The target is a tetratricopeptide repeat protein from Streptomyces.

Target sequence: MRAGTWRTLGDLQQTVAAFERALALDPANWSLYLDLADVRAEQGDFASAVRLVDQGRGYEPAELSLRAAGAAYRARLTGSPADLSELVELAPDLPNDSYRDLLFDHACAGPALPAELVAAARRVQTG

Starting binder sequence: MRHLTREERRELRLLRFQYRLFFFEYVMRERRAEREGASRRERRRMFILSRALFHLEAAIDRFA

Structure prediction before any mutation:
């Protein structure tokens, strides 16, 4: 394999292809919709991220990670203080520190969010 | 290992190839992170990559 392939492996497009291939083999797997949403968010496509989370919720409506991701990506997309507050409320029950960090990093970058609310959210992220 | 169709053998080869490439990428990023730390963006990238590896392994296992 050529050395240049290492740079293309970092390409989020190849990661999307891997998730889509897995989804073709297991189309009702809610976690694949969540993982695709996380890639779309990293690409800056928060509208698609919200839609993918909603699709995953169609299979597992009460799943905490999907609810938290939905709140985070809506906050990022629209700058909704209510959605950021929802993420803050759900965060103590999220079991994975890395995933919590991922969601807060996106949500706290939402446009026009009050600085005090963002500061409070960052304290929850690190607490 | 069950008998695989031609299409299934091709799919399995592609999945294994992708897995090896992503695995090397993950290890290289992990070693760099251990040496010099990782930005928030790099940590997100590594998390996403670890999820891809998990699903690729599961997909490969479906052919077992």

Nothing here has been measured: every structure and every effect on binding comes from a structure prediction model.

## Design 1

Q: What does Phe24Leu/Arg40Tyr/Arg51Leu/Ala52Phe do to the starting binder? Phe24 has no steady target contact. On the second helix, Arg40 and Arg51 form salt bridges with the target's Asp105 and Asp35, and Arg51 and Ala52 lie against its Phe19.

A: It is expected to reduce affinity sharply, and no reliable binding mode emerges. Removing two salt bridges and crowding Phe19 could both contribute.

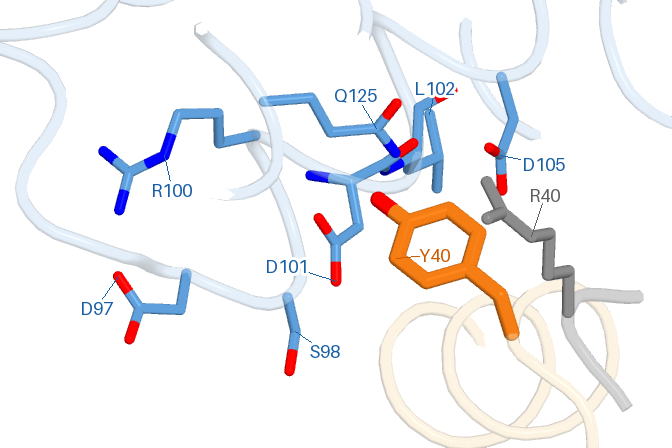
Arg40Tyr, overlaid on the earlier pose near the target's Asp101, Leu102 and Asp105, with the old side chain gray, the new one orange and target residues blue. Dashes in these pictures mark polar contacts in a single prediction; the discussion ignores those that don't recur across predictions.

## Design 2

Q: Arg29, on the binder's first helix, only grazes the target's Gly10. What follows from Arg29Leu?

A: This replacement is predicted to diminish binding greatly, leaving the binder's placement uncertain. So faint a contact does not explain the loss.

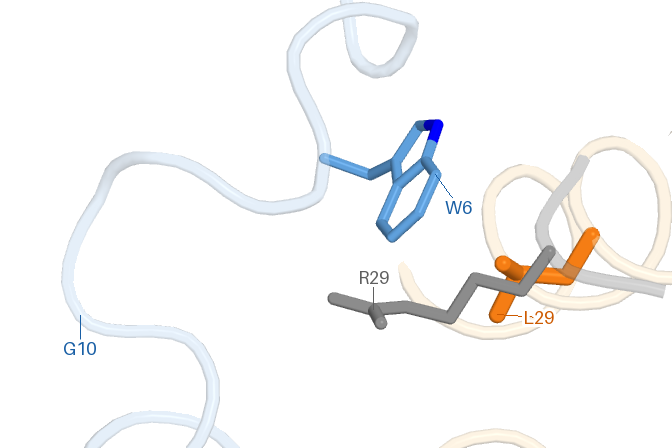
Arg29Leu beside the target's Trp6 and Gly10.

## Design 3

Q: How does Phe17Val/Gln18Tyr/Phe22Tyr/Arg40Met fare? Phe17 makes no lasting contact, Gln18 brushes the target's Gln14, Ala18 and Arg21, Phe22 rests on its Gln14, Thr15 and Ala18, and Arg40 pairs with its Asp105.

A: The set is expected to reduce affinity. Val17 stays clear of the target, Tyr18 skims Arg21, and Tyr22 hydrogen-bonds to the backbone of Gln14 and Thr15. Met40 touches Asp101 and Asp105 but cannot form a salt bridge, and the binder's Leu15 slips off Arg21. These losses may outweigh the new hydrogen bonds.

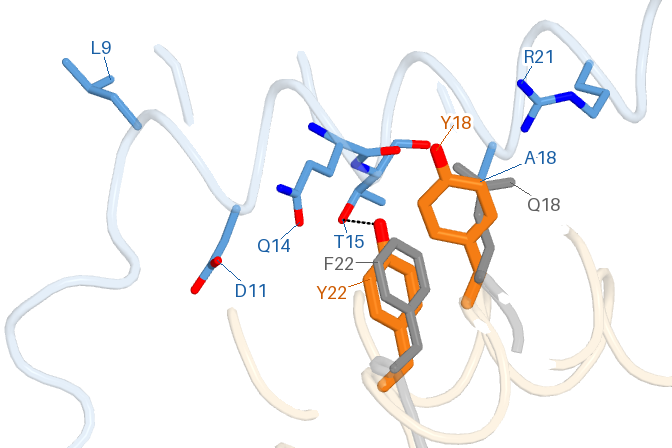
Phe22Tyr and Gln18Tyr near the target's Gln14, Thr15, Ala18 and Arg21.

## Design 4

Q: What comes of Gln18Asp/Arg41Ala/Phe47Tyr/His55Tyr? Gln18 and Arg41 touch the target only lightly. Phe47 sits against the target's Ser98, Tyr99 and Leu102, while His55 contacts its Phe19 and Leu32 and hydrogen-bonds to Asp35.

A: Together they are predicted to diminish binding severely, with no dependable pose. Two well-packed rings gain a hydroxyl that may not fit, though no single replacement can be blamed.

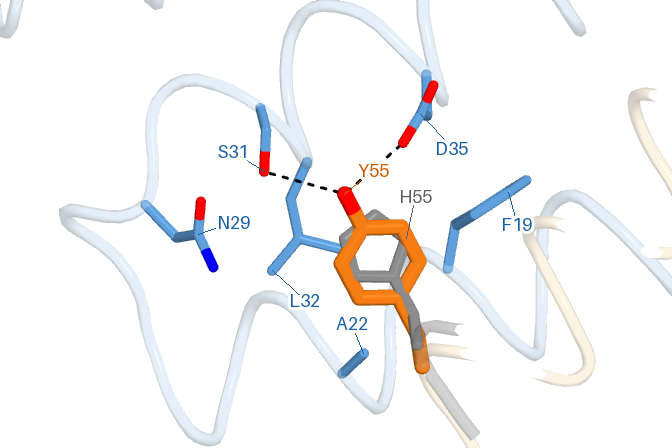
His55Tyr near the target's Phe19, Leu32 and Asp35.

## Design 5

Q: Arg41 barely reaches the target's Glu42, and Phe47 covers its Ser98, Tyr99 and Leu102. What about Arg41Lys/Phe47Asn?

A: The pair is expected to reduce affinity greatly, and the model cannot place the binder with confidence. Lysine keeps the charge, so the likelier cause is a small, polar asparagine on a largely hydrophobic patch.

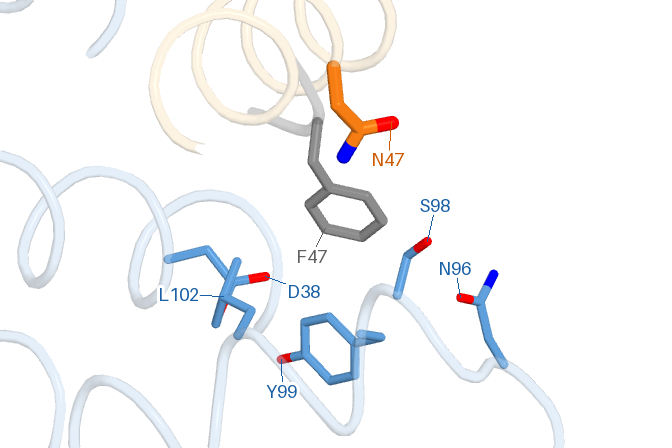
Phe47Asn facing the target's Ser98, Tyr99 and Leu102.

## Design 6

Q: What does His55Tyr do alone, given the histidine's packing against the target's Phe19 and Leu32 and its hydrogen bond to Asp35?

A: It is predicted to diminish binding, though less than design 4. Tyr55 keeps those contacts and adds a hydrogen bond to Ser31. On the binder's first helix, however, Glu11 stops packing against the target's Arg21 and Phe22 leaves Ala18. The larger ring may shift the binder, gaining locally at a cost elsewhere.

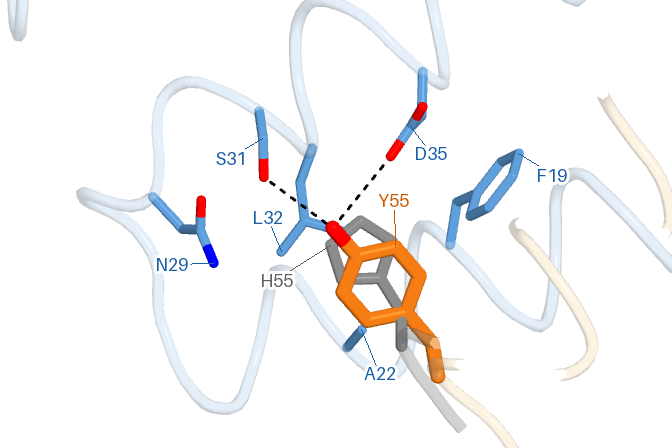
His55Tyr among the target's Phe19, Ser31, Leu32 and Asp35.

## Design 7

Q: Arg45 leans on the target's Leu12, and Arg51 lies across its Phe19 while pairing with Asp35. What is the effect of Arg45Ile/Arg51Ser?

A: This is expected to reduce affinity steeply, and no clear pose remains. Serine has neither arginine's charge nor its reach, a plausible cause, although Ile45 may share responsibility.

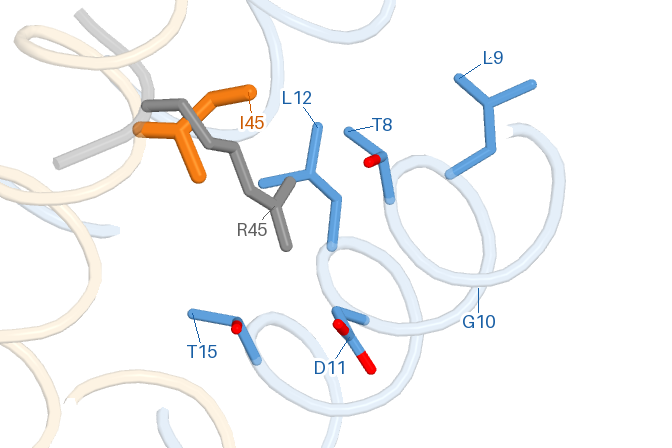
Arg45Ile near the target's Leu12 and Thr15.

## Design 8

Q: How does the binder respond to Leu21Val/Glu25Arg/Arg51Asp/Ala59Leu? Leu21 and Glu25 contact the target's Leu9, Arg51 bridges to its Asp35, and Ala59 just reaches its Leu25.

A: The combination is predicted to diminish binding drastically, with no trustworthy docking. Asp51 would face another negative charge in Asp35, and repulsion is a reasonable suspect among the four changes.

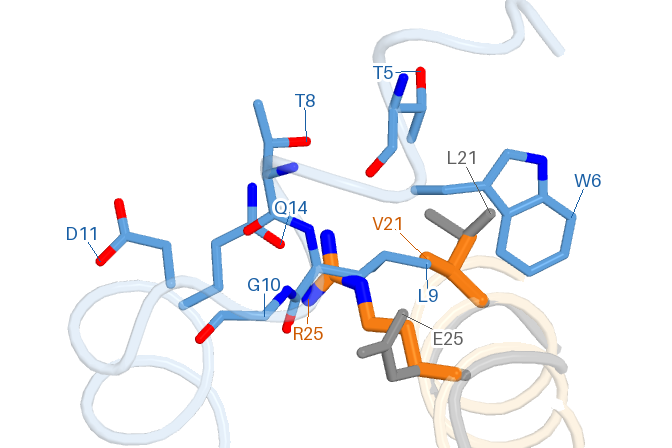
Glu25Arg and Leu21Val, overlaid on the earlier pose near the target's Trp6, Leu9 and Gln14.

## Design 9

Q: The binder's Leu21 nestles against the target's Leu9. What happens with Leu21Ile?

A: Predicted affinity is essentially unchanged, so the starting binder remains the best design so far. Ile21 has no steady contact, and the binder's Leu15 and Phe47 lose the target's Arg21 and Leu102, respectively. The Leu9 contact appears dispensable.

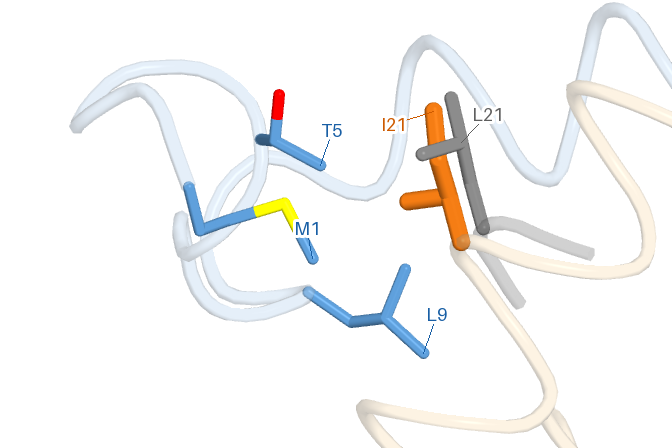
Leu21Ile near the target's Met1, Thr5 and Leu9.

## Design 10

Q: What does Leu21Met/Arg62Tyr bring? Leu21 touches the target's Leu9, and Arg62, near the binder's end, lies on its Leu25 and hydrogen-bonds to that residue's backbone.

A: It is expected to enhance affinity, and both replacements are carried forward. Met21 holds no steady contact, while Tyr62 stays on Leu25 without the hydrogen bond. An aromatic ring may suit that leucine, but the contacts do not really explain the gain.

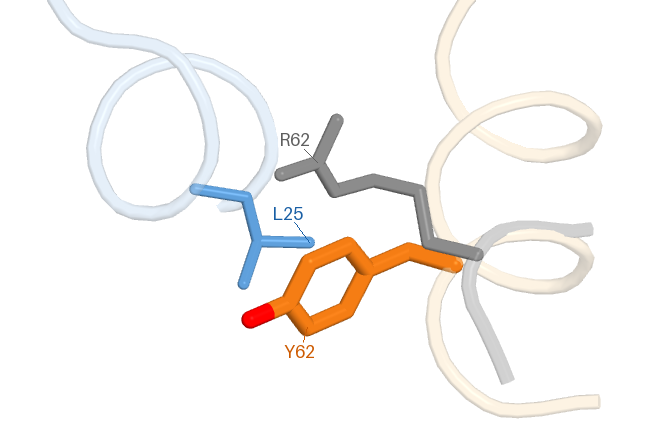
Arg62Tyr beside the target's Leu25.

## Design 11

Q: Where does Arg32Gln/Arg44Ile/Arg51Leu/Tyr62Asn lead? Arg32 has no regular partner. Arg44 touches the target's Leu102 and forms salt bridges with its Glu42 and Asp105, Arg51 pairs with its Asp35, and Tyr62 covers its Leu25.

A: The set is predicted to diminish binding heavily, and the pose becomes unreliable. Hydrophobic side chains at 44 and 51 cannot balance those acidic residues, which probably accounts for much of the loss.

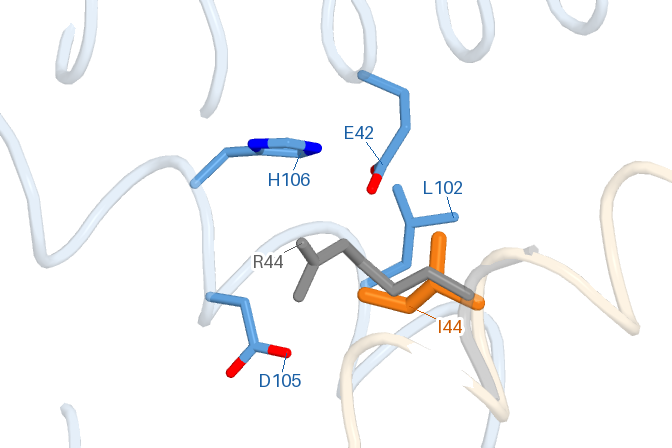
Arg44Ile, overlaid on the earlier pose near the target's Glu42, Leu102 and Asp105.

## Design 12

Q: The binder's Phe22 lies over the target's Gln14, Thr15 and Ala18. What results from Phe22His?

A: This single replacement is predicted to boost binding and joins the best design so far. His22 gives up Ala18 but still packs against Gln14 and Thr15, and it hydrogen-bonds to Thr15. A compact polar ring seems to suit these polar neighbors. The larger Tyr22 also made hydrogen bonds in design 3, but other replacements obscure its effect.

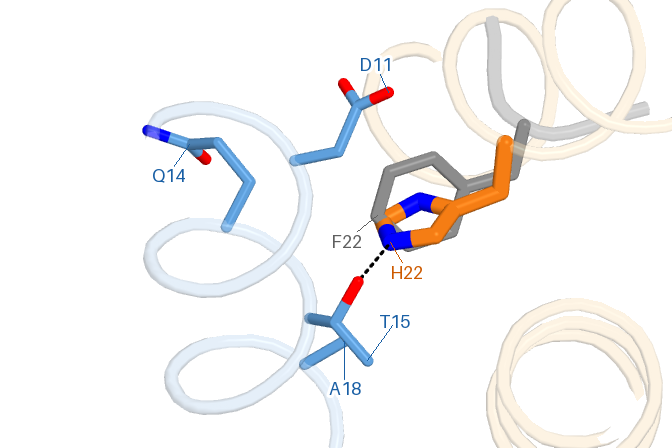
Phe22His near the target's Gln14, Thr15 and Ala18.

## Design 13

Q: What is the outcome of Glu11Ala/Glu25Asn/Arg40Lys/Tyr62Phe? Glu11 and Arg40 form salt bridges with the target's Arg21 and Asp105, Glu25 now lacks a steady contact, and Tyr62 rests on the target's Leu25.

A: These replacements are expected to reduce affinity greatly, and no convincing complex forms in the model. Alanine cannot pair with Arg21, and lysine may not reproduce arginine's geometry at Asp105, but neither effect is isolated.

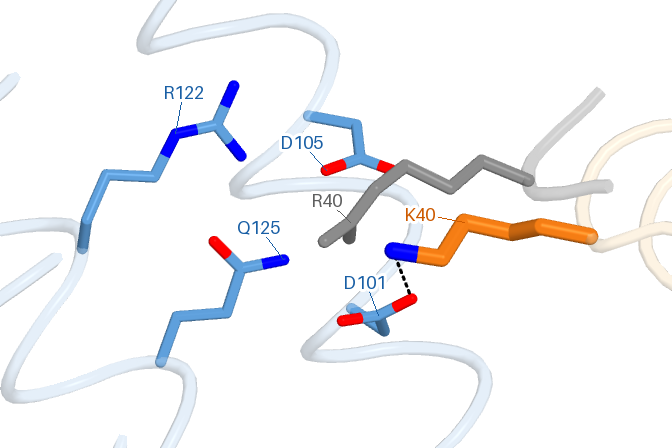
Arg40Lys near the target's Asp101, Asp105 and Arg122.

## Design 14

Q: How does Leu14Ile/Leu15Phe/Ser39Thr/Tyr62Arg compare? Leu14 and Leu15 both press against the target's Arg21, Ser39 sits in the binder's loop without a steady contact, and Tyr62 touches the target's Leu25.

A: The set is expected to enhance affinity, and all four are kept. Ile14 stays on Arg21, Thr39 remains free, and Arg62 packs against Leu25. Phe15 spans Arg21, Ala22 and Leu25, and the binder's His55 gains the target's Ser31. The broader nonpolar coverage from Phe15 is an attractive explanation, though it is not tested alone.

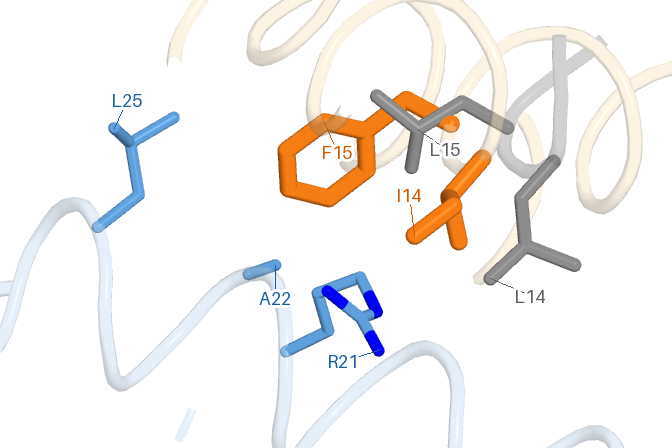
Leu15Phe and Leu14Ile beside the target's Arg21, Ala22 and Leu25.

## Design 15

Q: Met46, on the binder's second helix, has no steady contact with the target. What does Met46Ile do?

A: It is predicted to diminish binding sharply, leaving no well-defined pose. Interface contacts offer no explanation. Isoleucine branches close to the backbone and might disturb the binder's own helix packing.

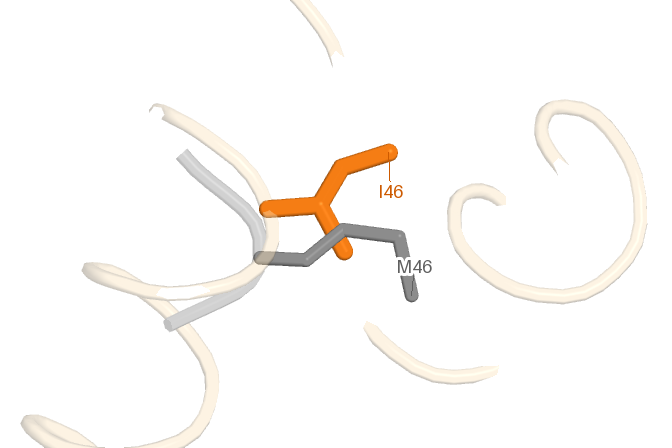
Met46Ile, with no target residue near enough to draw.

## Design 16

Q: What follows from Phe15Met/Phe47Ile/Ile48Ala/Leu56Pro? On the target, Phe15 covers Arg21, Ala22 and Leu25, Phe47 meets Ser98, Tyr99 and Leu102, Ile48 meets Val39 and Glu42, and Leu56 touches Ala18.

A: The group is expected to reduce affinity severely, and the binder's position is unresolved. Smaller side chains probably leave gaps, and proline tends to break a helix.

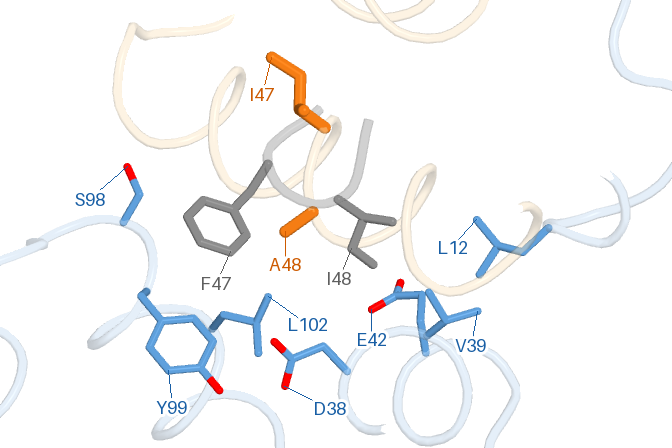
Phe47Ile and Ile48Ala, overlaid on the earlier pose near the target's Val39, Glu42, Tyr99 and Leu102.

## Design 17

Q: What does Ile14Gln/Phe15Leu/His22Phe/Phe24Gln change? Ile14 touches the target's Arg21, Phe15 spans its Arg21, Ala22 and Leu25, His22 hydrogen-bonds to its Thr15, and Phe24 grazes its Trp6.

A: It is predicted to diminish binding greatly. Gln14 only skims Arg21, Leu15 reaches Arg21 alone, Phe22 packs without the hydrogen bond, and Gln24 has no steady partner. The binder's Gln18, Met21 and Arg44 also lose the target's Ala18, Gln14 and His106, respectively. The result fits a role for Phe15 and His22 without separating them from the other changes.

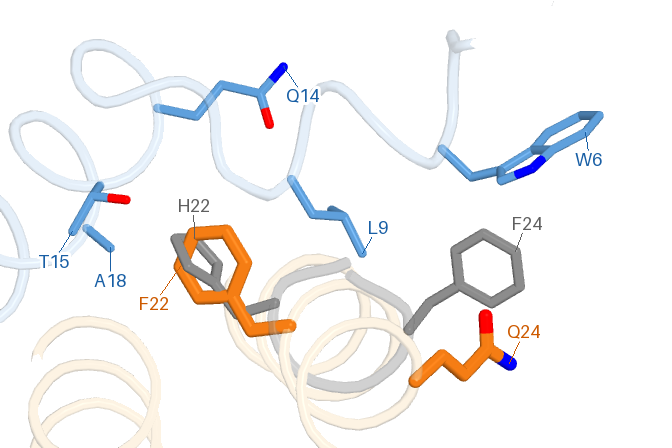
His22Phe and Phe24Gln near the target's Trp6, Gln14, Thr15 and Ala18.

## What this target wants

Design 14 is the best overall, with a confidently modelled interface and much stronger predicted binding than the start. It carries Leu14Ile/Leu15Phe/Leu21Met/Phe22His/Ser39Thr, with position 62 back at arginine.

Final binder sequence: MRHLTREERRELRIFRFQYRMHFFEYVMRERRAEREGATRRERRRMFILSRALFHLEAAIDRFA

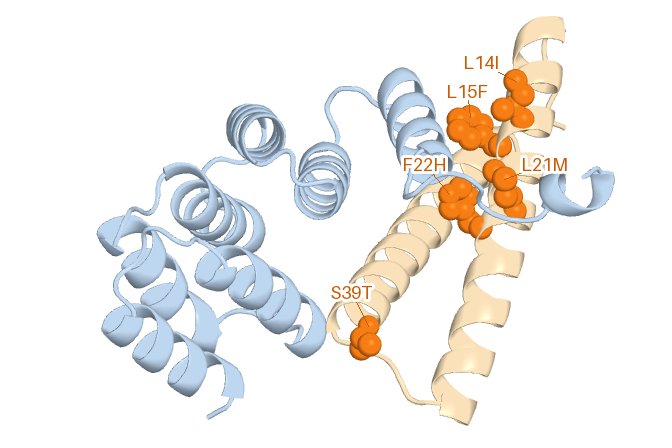
The final complex, with the target pale blue, the binder pale orange and side chains that differ from the start as orange spheres.

On the binder's second helix, the predictions favor Arg40, Arg44 and Arg51 opposite the target's acidic Asp105, Glu42 and Asp35. Every design replacing one of these arginines is expected to bind more weakly, though each carries other changes too. Alongside them, the predictions favor hydrophobic bulk, with Phe47 on the target's Tyr99 and Leu102 and Ile48 on its Val39. Histidine is preferred to tyrosine at 55, next to the target's Phe19 and Asp35.

On the first helix, they favor Glu11 paired with the target's Arg21, nonpolar Ile14 and Phe15 over the stretch from Arg21 to Leu25, and His22 hydrogen-bonded to Thr15. Positions 21 and 62 accept more than one side chain.

The predictions argue against removing or reversing the paired charges, shrinking the hydrophobic side chains or putting proline in a helix. They also caution against treating residues with little target contact as free to change, since Arg29Leu and Met46Ile each bring a large predicted loss of binding.